Student: The target is a bacterial adenylyl-sulfate kinase: MANLIWITGLSGSGKTTIGYEVFKHIKESQKDTVFLDGDTFRDILGNDLGHKLEDRLENARRIHRMCKFLISQDINVICATMSLYSEIHDLNRKMIENYFEIFIECSMDELIRRDQKGLYSQAINGERNDVVGINLVFDKPSDCDLIIENNTKEYLNVKVQNILNLIGETNETR

The starting minibinder is: LVEEFDKLLEGVQNSVASKIAKGIRQLIEEDEEDEDGEGFESAESAAFWKQAFKLLLQQLEEAEEDDDDDDDDDDD

The predicted pose of the binder on its target:
């Protein structure tokens, strides 16, 4: 049975880096495995959507449907996405049997220090009003399977191994 | 409609990509027969799934290229 590994966190939290490394490990032993990046998904399949709550929810629903399709084809999915909405997490849990939810937690101080693409400084300065975590609320996952603290970029391999251990399987030999 | 999707699939060598493509083709054919309205309409479903396939193919190929690029020859 294919696994959905949902790696979520705020912008700049490191979810894509951690998710990609998890994907590389799983792909070595399970070739029917894909990586979905939420930003790339939005650019291609959500480019008709804005950044209001309704649009973000619809984008998250599209990601859910894509993941559900891939799982139905017996393809493992590692999905690195912000989509921090309990409605979507509940839907994943209800509809997808082998669902693993990981929250990449990075303090607001560290996110502001990283200031990926100037996002947080622009929100703080009032130059934009659509930044999740500053201007827009999000649902911090209360029922996720694992929280990874990522306030430092060090120890990536330990963080990745913790996720692999959660899934209950080391990379399968062949 | 299905013919346009089949054209997109010509030359695809990646086994995961081929598995995805077959699943999408099946999905498009089933949606046309159902007339349910709960899923995608056939034309919109085909356009959506063509873009979905391109996304998935890009993600698969980027992962393979990154591995190759990181193992470059400058260590000679």
């Amino acid at each position: 049975m294919a696994n959905l590994i949902w790696i979520t966190g705020l912008s700049g939290s490191g979810k894509t880096t951690i998710g990609y490394e998890v994907f590389k490990h799983i792909k070595e032993s399970q070739k029917d495995t894909v990586f979905l990046d939420g930003d790339t998904f939005r650019d291609i399949l959500g480019n008709d959507l804005g950044h209001k709550l309704e649009d973000r929810l619809e984008n998250a629903r599209r990601i859910h449907r894509m993941c559900k399709f891939l799982i139905s084809q017996d393809i493992n999915v590692i999905c690195a996405t912000m989509s921090l909405y309990s409605e979507i997490h509940d839907l994943n849990r209800k509809m997808i049997e082998n669902y693993f939810e990981i929250f990449i937690e990075c303090s607001m101080d560290e996110l502001i220090r990283r200031d990926q693409k100037g996002l947080y400084s622009q929100a703080i300065n009032g130059e934009r009003n659509d930044v999740v975590g500053i201007n827009l609320v999000f649902d911090k996952p209360s029922d996720c399977d694992l929280i990874i603290e990522n306030n430092t970029k060090e120890y990536l391999n330990v963080k990745v191994q913790n996720i692999l251990n959660l899934i209950g399987e080391t990379n399968e030999t062949r | 409609l299905v013919e346009e999707f089949d054209k997109l699939l010509e030359g695809v060598q990646n086994s995961v990509a081929s598995k995805i493509a077959k699943g999408i083709r099946q999905l498009i054919e089933e949606d046309e027969e159902d007339e349910d309205g709960e899923g995608f309409e056939s034309a919109e479903s085909a356009a959506f799934w063509k873009q979905a396939f391109k996304l998935l193919l890009q993600q698969l190929e980027e992962a393979e290229e990154d591995d190759d690029d990181d193992d470059d020859d400058d260590d000679d």

All structures and outcomes here are computed predictions, not measurements.

Binder V16, in helix 2, rests against target D32. How would V16A change the interaction?

Tutor: It likely wouldn't change the predicted strength. Alanine still touches D32, though the pose shifts, binder K19 loses a hydrogen bond to target Q73, and binder L55 leaves target T40 and F41. The starting sequence remains the working design.

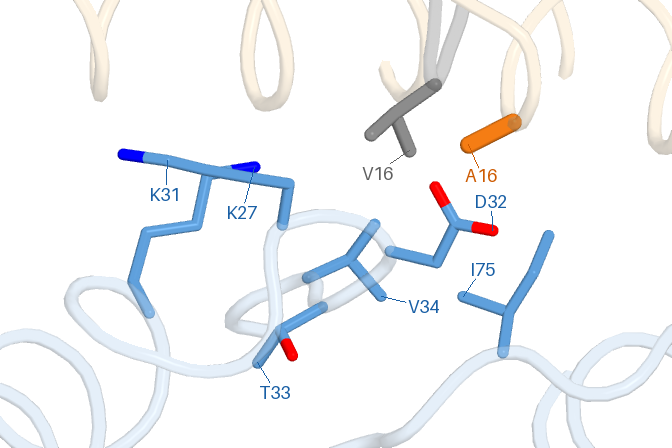
V16A near target K31 and D32, with the old side chain gray, the new one orange and target residues blue. Each close-up shows one of several predicted models, with close polar atoms joined by dashes; the text counts only contacts that most of the models share.

Student: Binder L56, in helix 3, packs against target L70. Does L56K give the target a stronger partner?

Tutor: No, a weaker one is predicted, with no reliable pose. Lysine probably brings a charge into a hydrophobic patch. L56 stays.

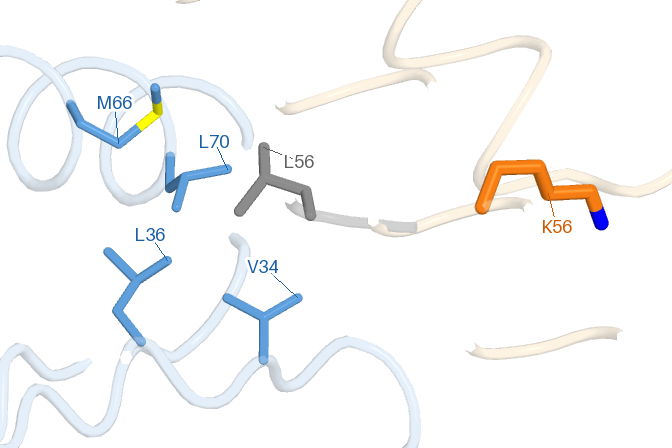
L56K laid onto the earlier pose, near target V34, M66 and L70.

Student: Binder loop residue D67 grazes target Y20. What happens to predicted affinity with D67E?

Tutor: It holds steady. Glutamate makes no lasting contact, suggesting this position contributes little. We keep D67.

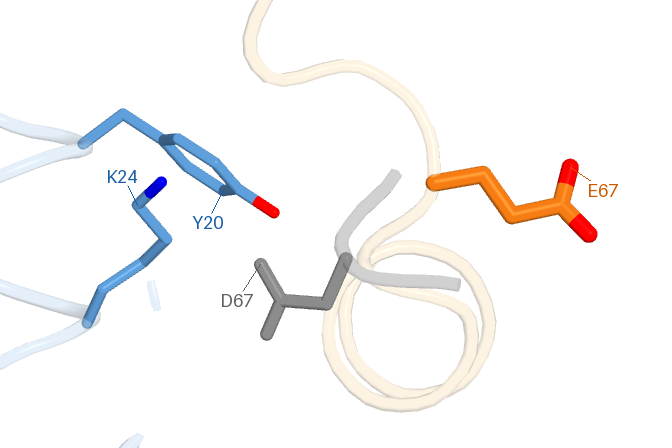
D67E near target Y20 and K24.

Student: Back at binder V16, against target D32, how would V16T affect binding?

Tutor: It is predicted to strengthen it. Threonine still packs on D32 and adds hydrogen bonds to it and to target K31's backbone. Elsewhere, binder L55 leaves target L45, and binder A63 loses its backbone bond to target Y20. Threonine is valine-sized but carries a hydroxyl, which plausibly suits this polar loop better than valine or alanine. V16T enters the working design.

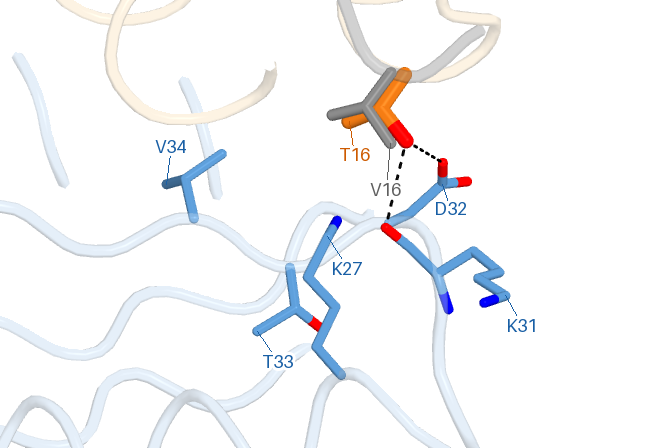
V16T beside target K31 and D32.

Student: Binder E44, in helix 3, has no steady contact. Does E44I make a stronger partner?

Tutor: No, an equivalent one is expected. Isoleucine finds no partner either, the pose shifts, and binder L60 leaves target V34. E44 stays.

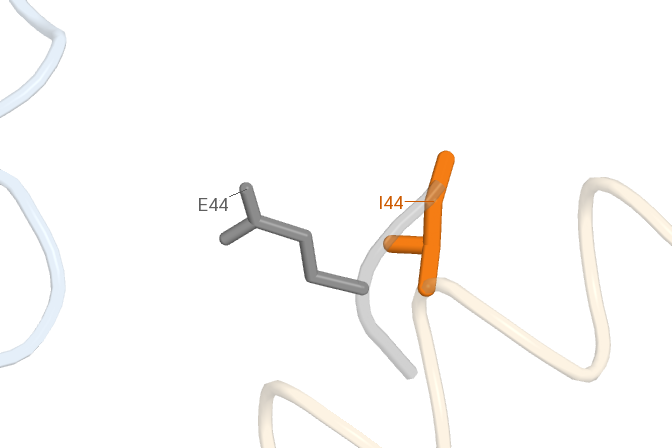
E44I, with no target residue close enough to draw.

Student: Binder L27 packs on target F69, A47 has no stable contact, and D72 brushes target Q116. Describe predicted affinity with L27I, A47Q and D72S together.

Tutor: It rises. I27 still packs on F69, Q47 and S72 make no steady contact, and the pose shifts. The contacts don't explain the gain, and no single change can be credited. All three carry forward.

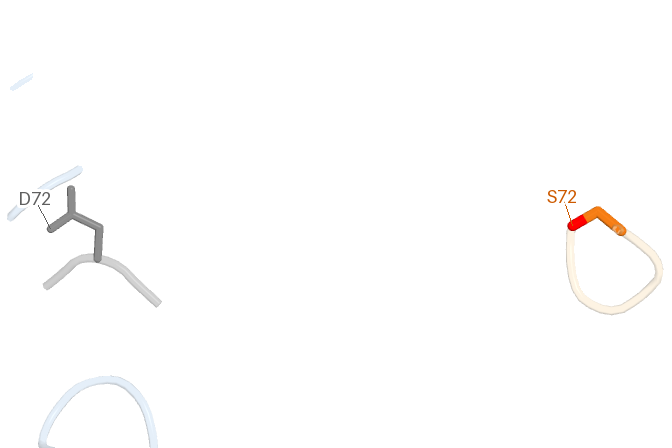
D72S, with the old binder laid onto the new pose and no target residue near enough to draw.

Student: Binder L56 now touches target V34, M66 and L70. What would L56H do to the interaction?

Tutor: It would greatly weaken the predicted interaction, leaving no dependable pose. Both histidine and lysine fare badly, so this patch seems to need a nonpolar side chain. We keep leucine.

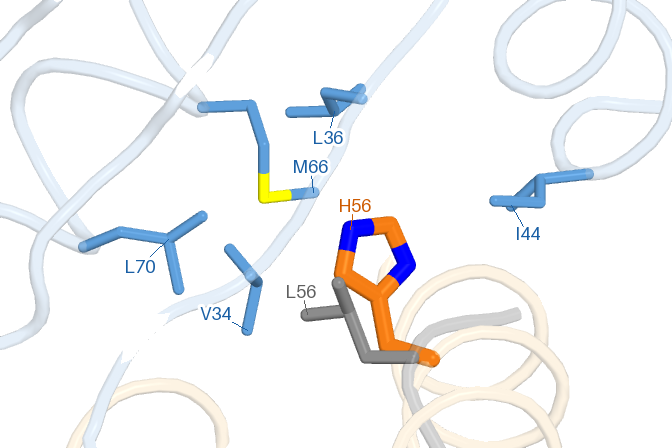
L56H among target V34, L36, M66 and L70.

Student: Binder Q59, in helix 3, packs on target F35 and hydrogen-bonds to its backbone. Is Q59E a stronger partner?

Tutor: No, a weaker one in the prediction. Glutamate only skims target F35 and T40. In the shifted pose, binder L55 gains T40, but binder A52 and L56 lose target M66 and V34, respectively. Glutamine's amide can donate a hydrogen bond and glutamate's carboxylate cannot, which may be the difference. Q59 stays.

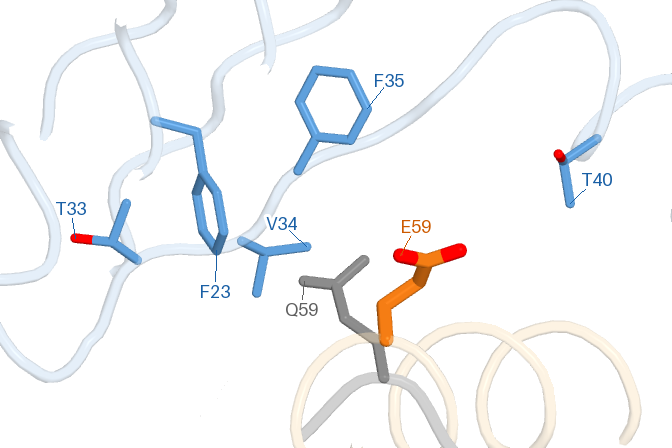
Q59E near target V34, F35 and T40.

Student: How does predicted affinity respond to Q59Y, at that same contact with target F35?

Tutor: It falls sharply. Tyrosine packs on target L36 and T40 instead. The pose moves, with binder T16 reaching target I75 and binder L56 leaving target V34. Both replacements lose the F35 backbone bond, which extra bulk apparently cannot make up for. We keep glutamine.

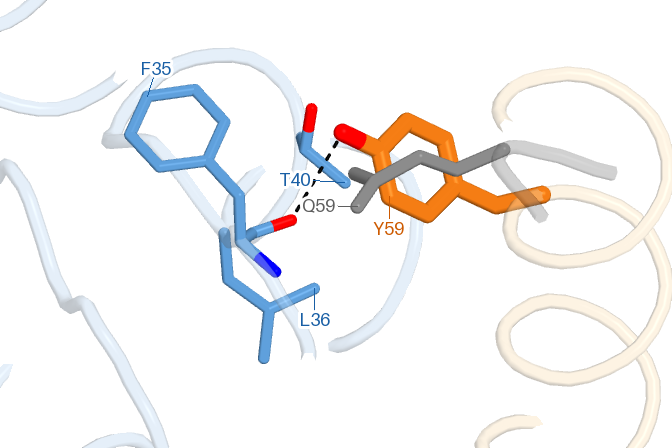
Q59Y near target F35, L36 and T40, with the old binder laid onto the new pose.

Student: Binder K19, in helix 2, forms a salt bridge with target D32 and a hydrogen bond to target Q73's backbone. How would K19S alter binding?

Tutor: Predicted binding becomes far weaker, and no trustworthy pose emerges. Serine is uncharged and probably too short to bridge those partners. K19 stays.

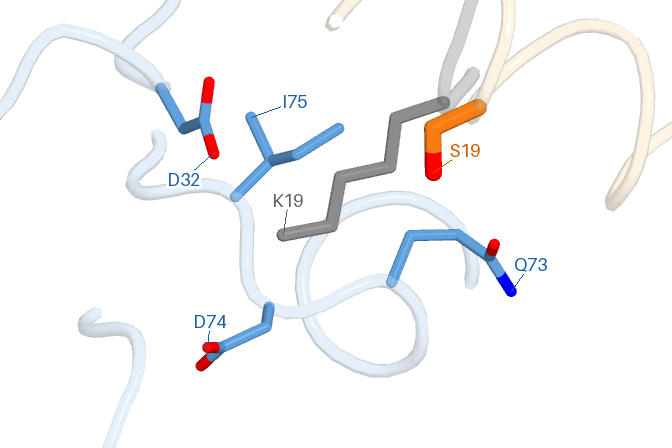
K19S near target D32, Q73 and D74.

Student: Binder D34, K50 and E61 all lack steady contacts. Do D34A, K50V and E61A together give a stronger partner?

Tutor: No, the modelled partner is weaker. None of the new residues holds a contact, but the pose shifts. Binder E44 gains a salt bridge with target R65, while binder A52 and L56 lose target M66 and V34. That lost packing may matter, but we cannot single out a change. None is kept.

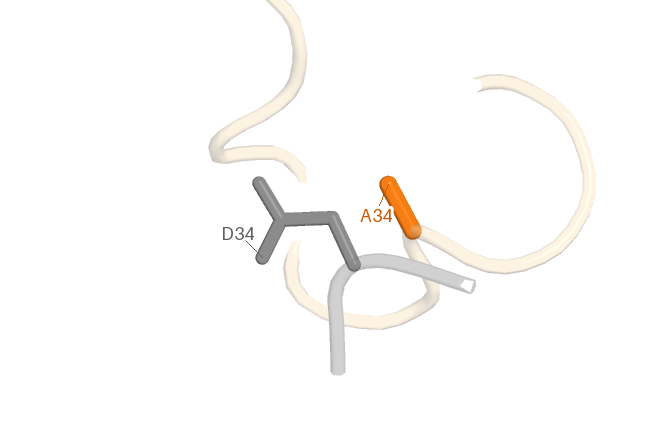
D34A, with no target residue within drawing range.

Student: Binder T16 and K19 both bond to target D32, K19 also to target Q73, and binder I24 packs on target F69. What do T16K, K19Y and I24A do to predicted affinity?

Tutor: It drops steeply, with no credible pose. Losing K19 could be enough, judging by K19S, but the threonine hydroxyl and some hydrophobic bulk go too. The working design is unchanged.

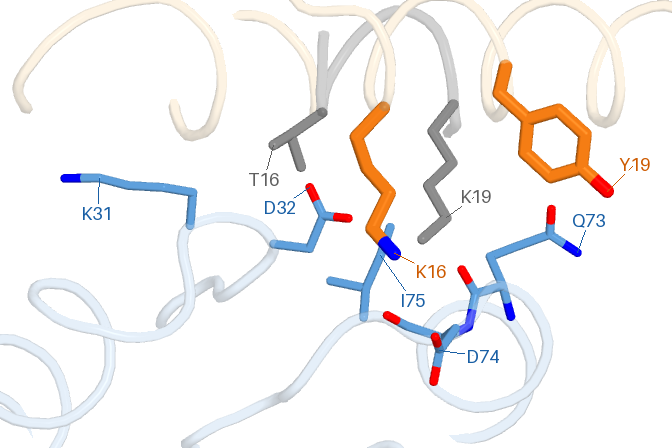
T16K and K19Y laid onto the earlier pose, near target K31, D32 and Q73.

Student: Binder D31 sits in a loop without lasting target contact. How would D31G change the interaction?

Tutor: It would greatly strengthen the predicted interaction. Glycine makes no steady contact itself, but the pose shifts and nearby binder residues engage: E32 forms a salt bridge with target R65, F40 packs on R65, and E35 packs on target L91. Glycine's flexibility, or one less charge in this acidic loop, may let the loop settle against the target. D31G joins the working design.

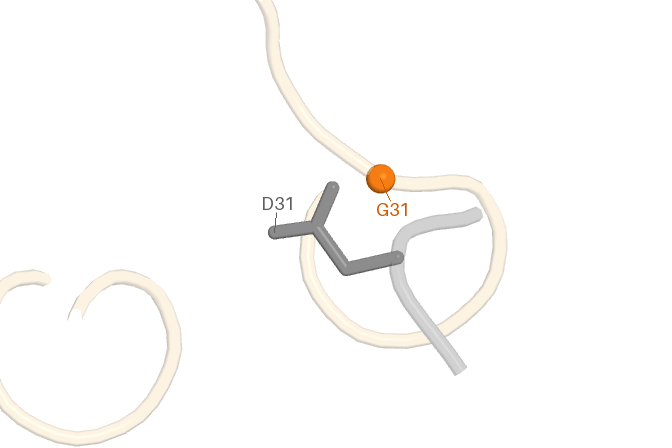
D31G, with no target residue close enough to show.

Student: Binder F48, in helix 3, packs on target L45, R62 and R65. Does F48L offer a stronger partner?

Tutor: No, a much weaker one is predicted. Leucine keeps only L45. Binder E32 and E44 lose their salt bridges to R65, and binder E35 leaves target L91. Binder A52 gains L45 and binder D66 bonds to target Y20, evidently without compensating. The flat aromatic ring may support the arginines in a way leucine cannot. F48 stays.

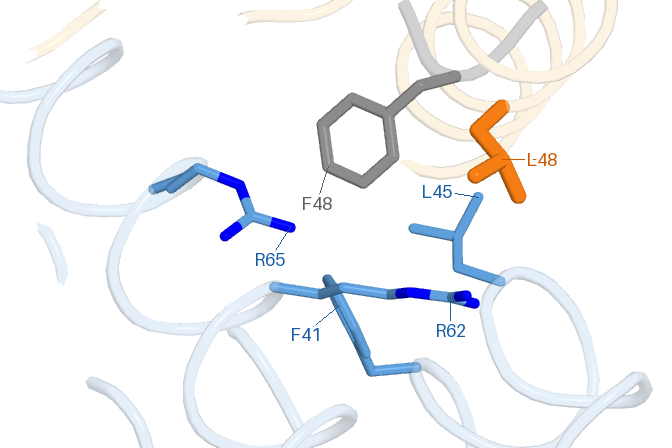
F48L near target L45, R62 and R65.

Student: Binder Q51 packs on target L45, A52 grazes target L45 and M66, and L60 brushes target K27, T33 and V34. Describe predicted affinity after Q51H, A52I and L60V.

Tutor: It falls a long way. H51 packs on target I44, L45 and R62, I52 on target M66 and F69, and V60 has no steady contact. The pose shifts and binder K19 gains contacts with target D32 and D74, but binder T16 stops packing on D32, and binder E32 and E35 lose target R65 and L91. Added bulk may displace the binder, though the changes cannot be separated. We drop all three.

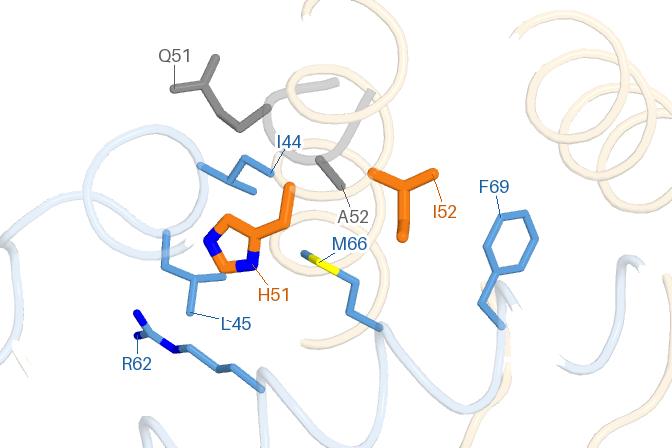
Q51H and A52I near target I44, L45, R62, M66 and F69.

Student: Binder loop residue N14 has no stable contact. How would N14D affect the interaction?

Tutor: It is expected to weaken it. Aspartate makes no steady contact either. As the pose shifts, binder K19, E35 and L55 gain target I75, M95 and F41, respectively, but binder L56 leaves target V34 and binder Q59 loses its bond to target F35. Those losses may explain the decline, though why aspartate causes them is unclear. N14 stays.

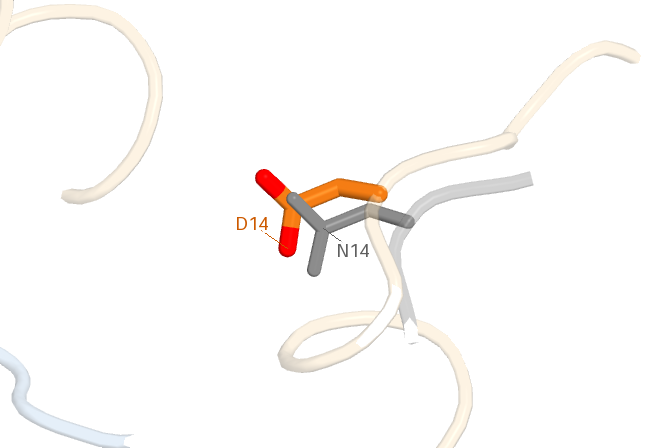
N14D, with no target residue near enough to draw.

Student: Which design is best overall?

Tutor: The one carrying V16T, L27I, D31G, A47Q and D72S. It is predicted to bind far better than the start, with a confidently modelled interface.

Its sequence is: LVEEFDKLLEGVQNSTASKIAKGIRQIIEEGEEDEDGEGFESAESAQFWKQAFKLLLQQLEEAEEDDDDDDSDDDD

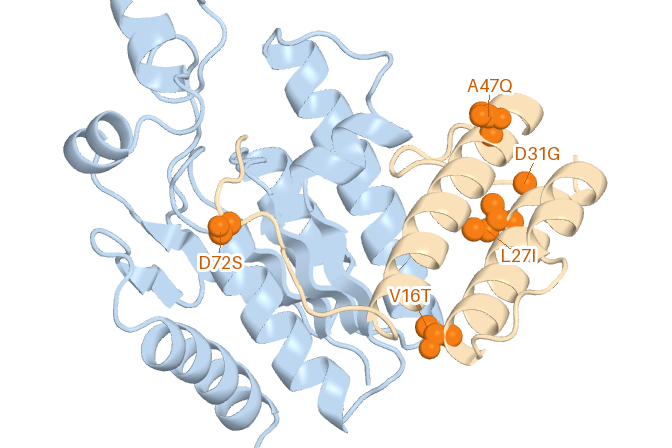
The final complex, with the target pale blue, the binder pale orange and side chains that differ from the start as orange spheres.

Student: What does this target want from a binder?

Tutor: The predictions favor a nonpolar center with polar anchors around it. Binder L56 covers target V34, M66 and L70, while binder I20, I24, I27 and W49 gather around target F69, and binder L55 meets target T40 and I44.

At the edges, they favor a hydroxyl at binder 16 and lysine at 19 for target D32, and glutamine at 59 for target F35's backbone. Target R65 is best served by an aromatic ring at binder 48, salt bridges from binder E32 and E44, and packing from binder F40, with glycine at 31 apparently helping the loop engage.

They argue against charged or polar residues at binder 56, serine at 19, leucine at 48, and glutamate or tyrosine at 59. Even positions that make no contact deserve care, since changing them can move the modelled pose for better or worse.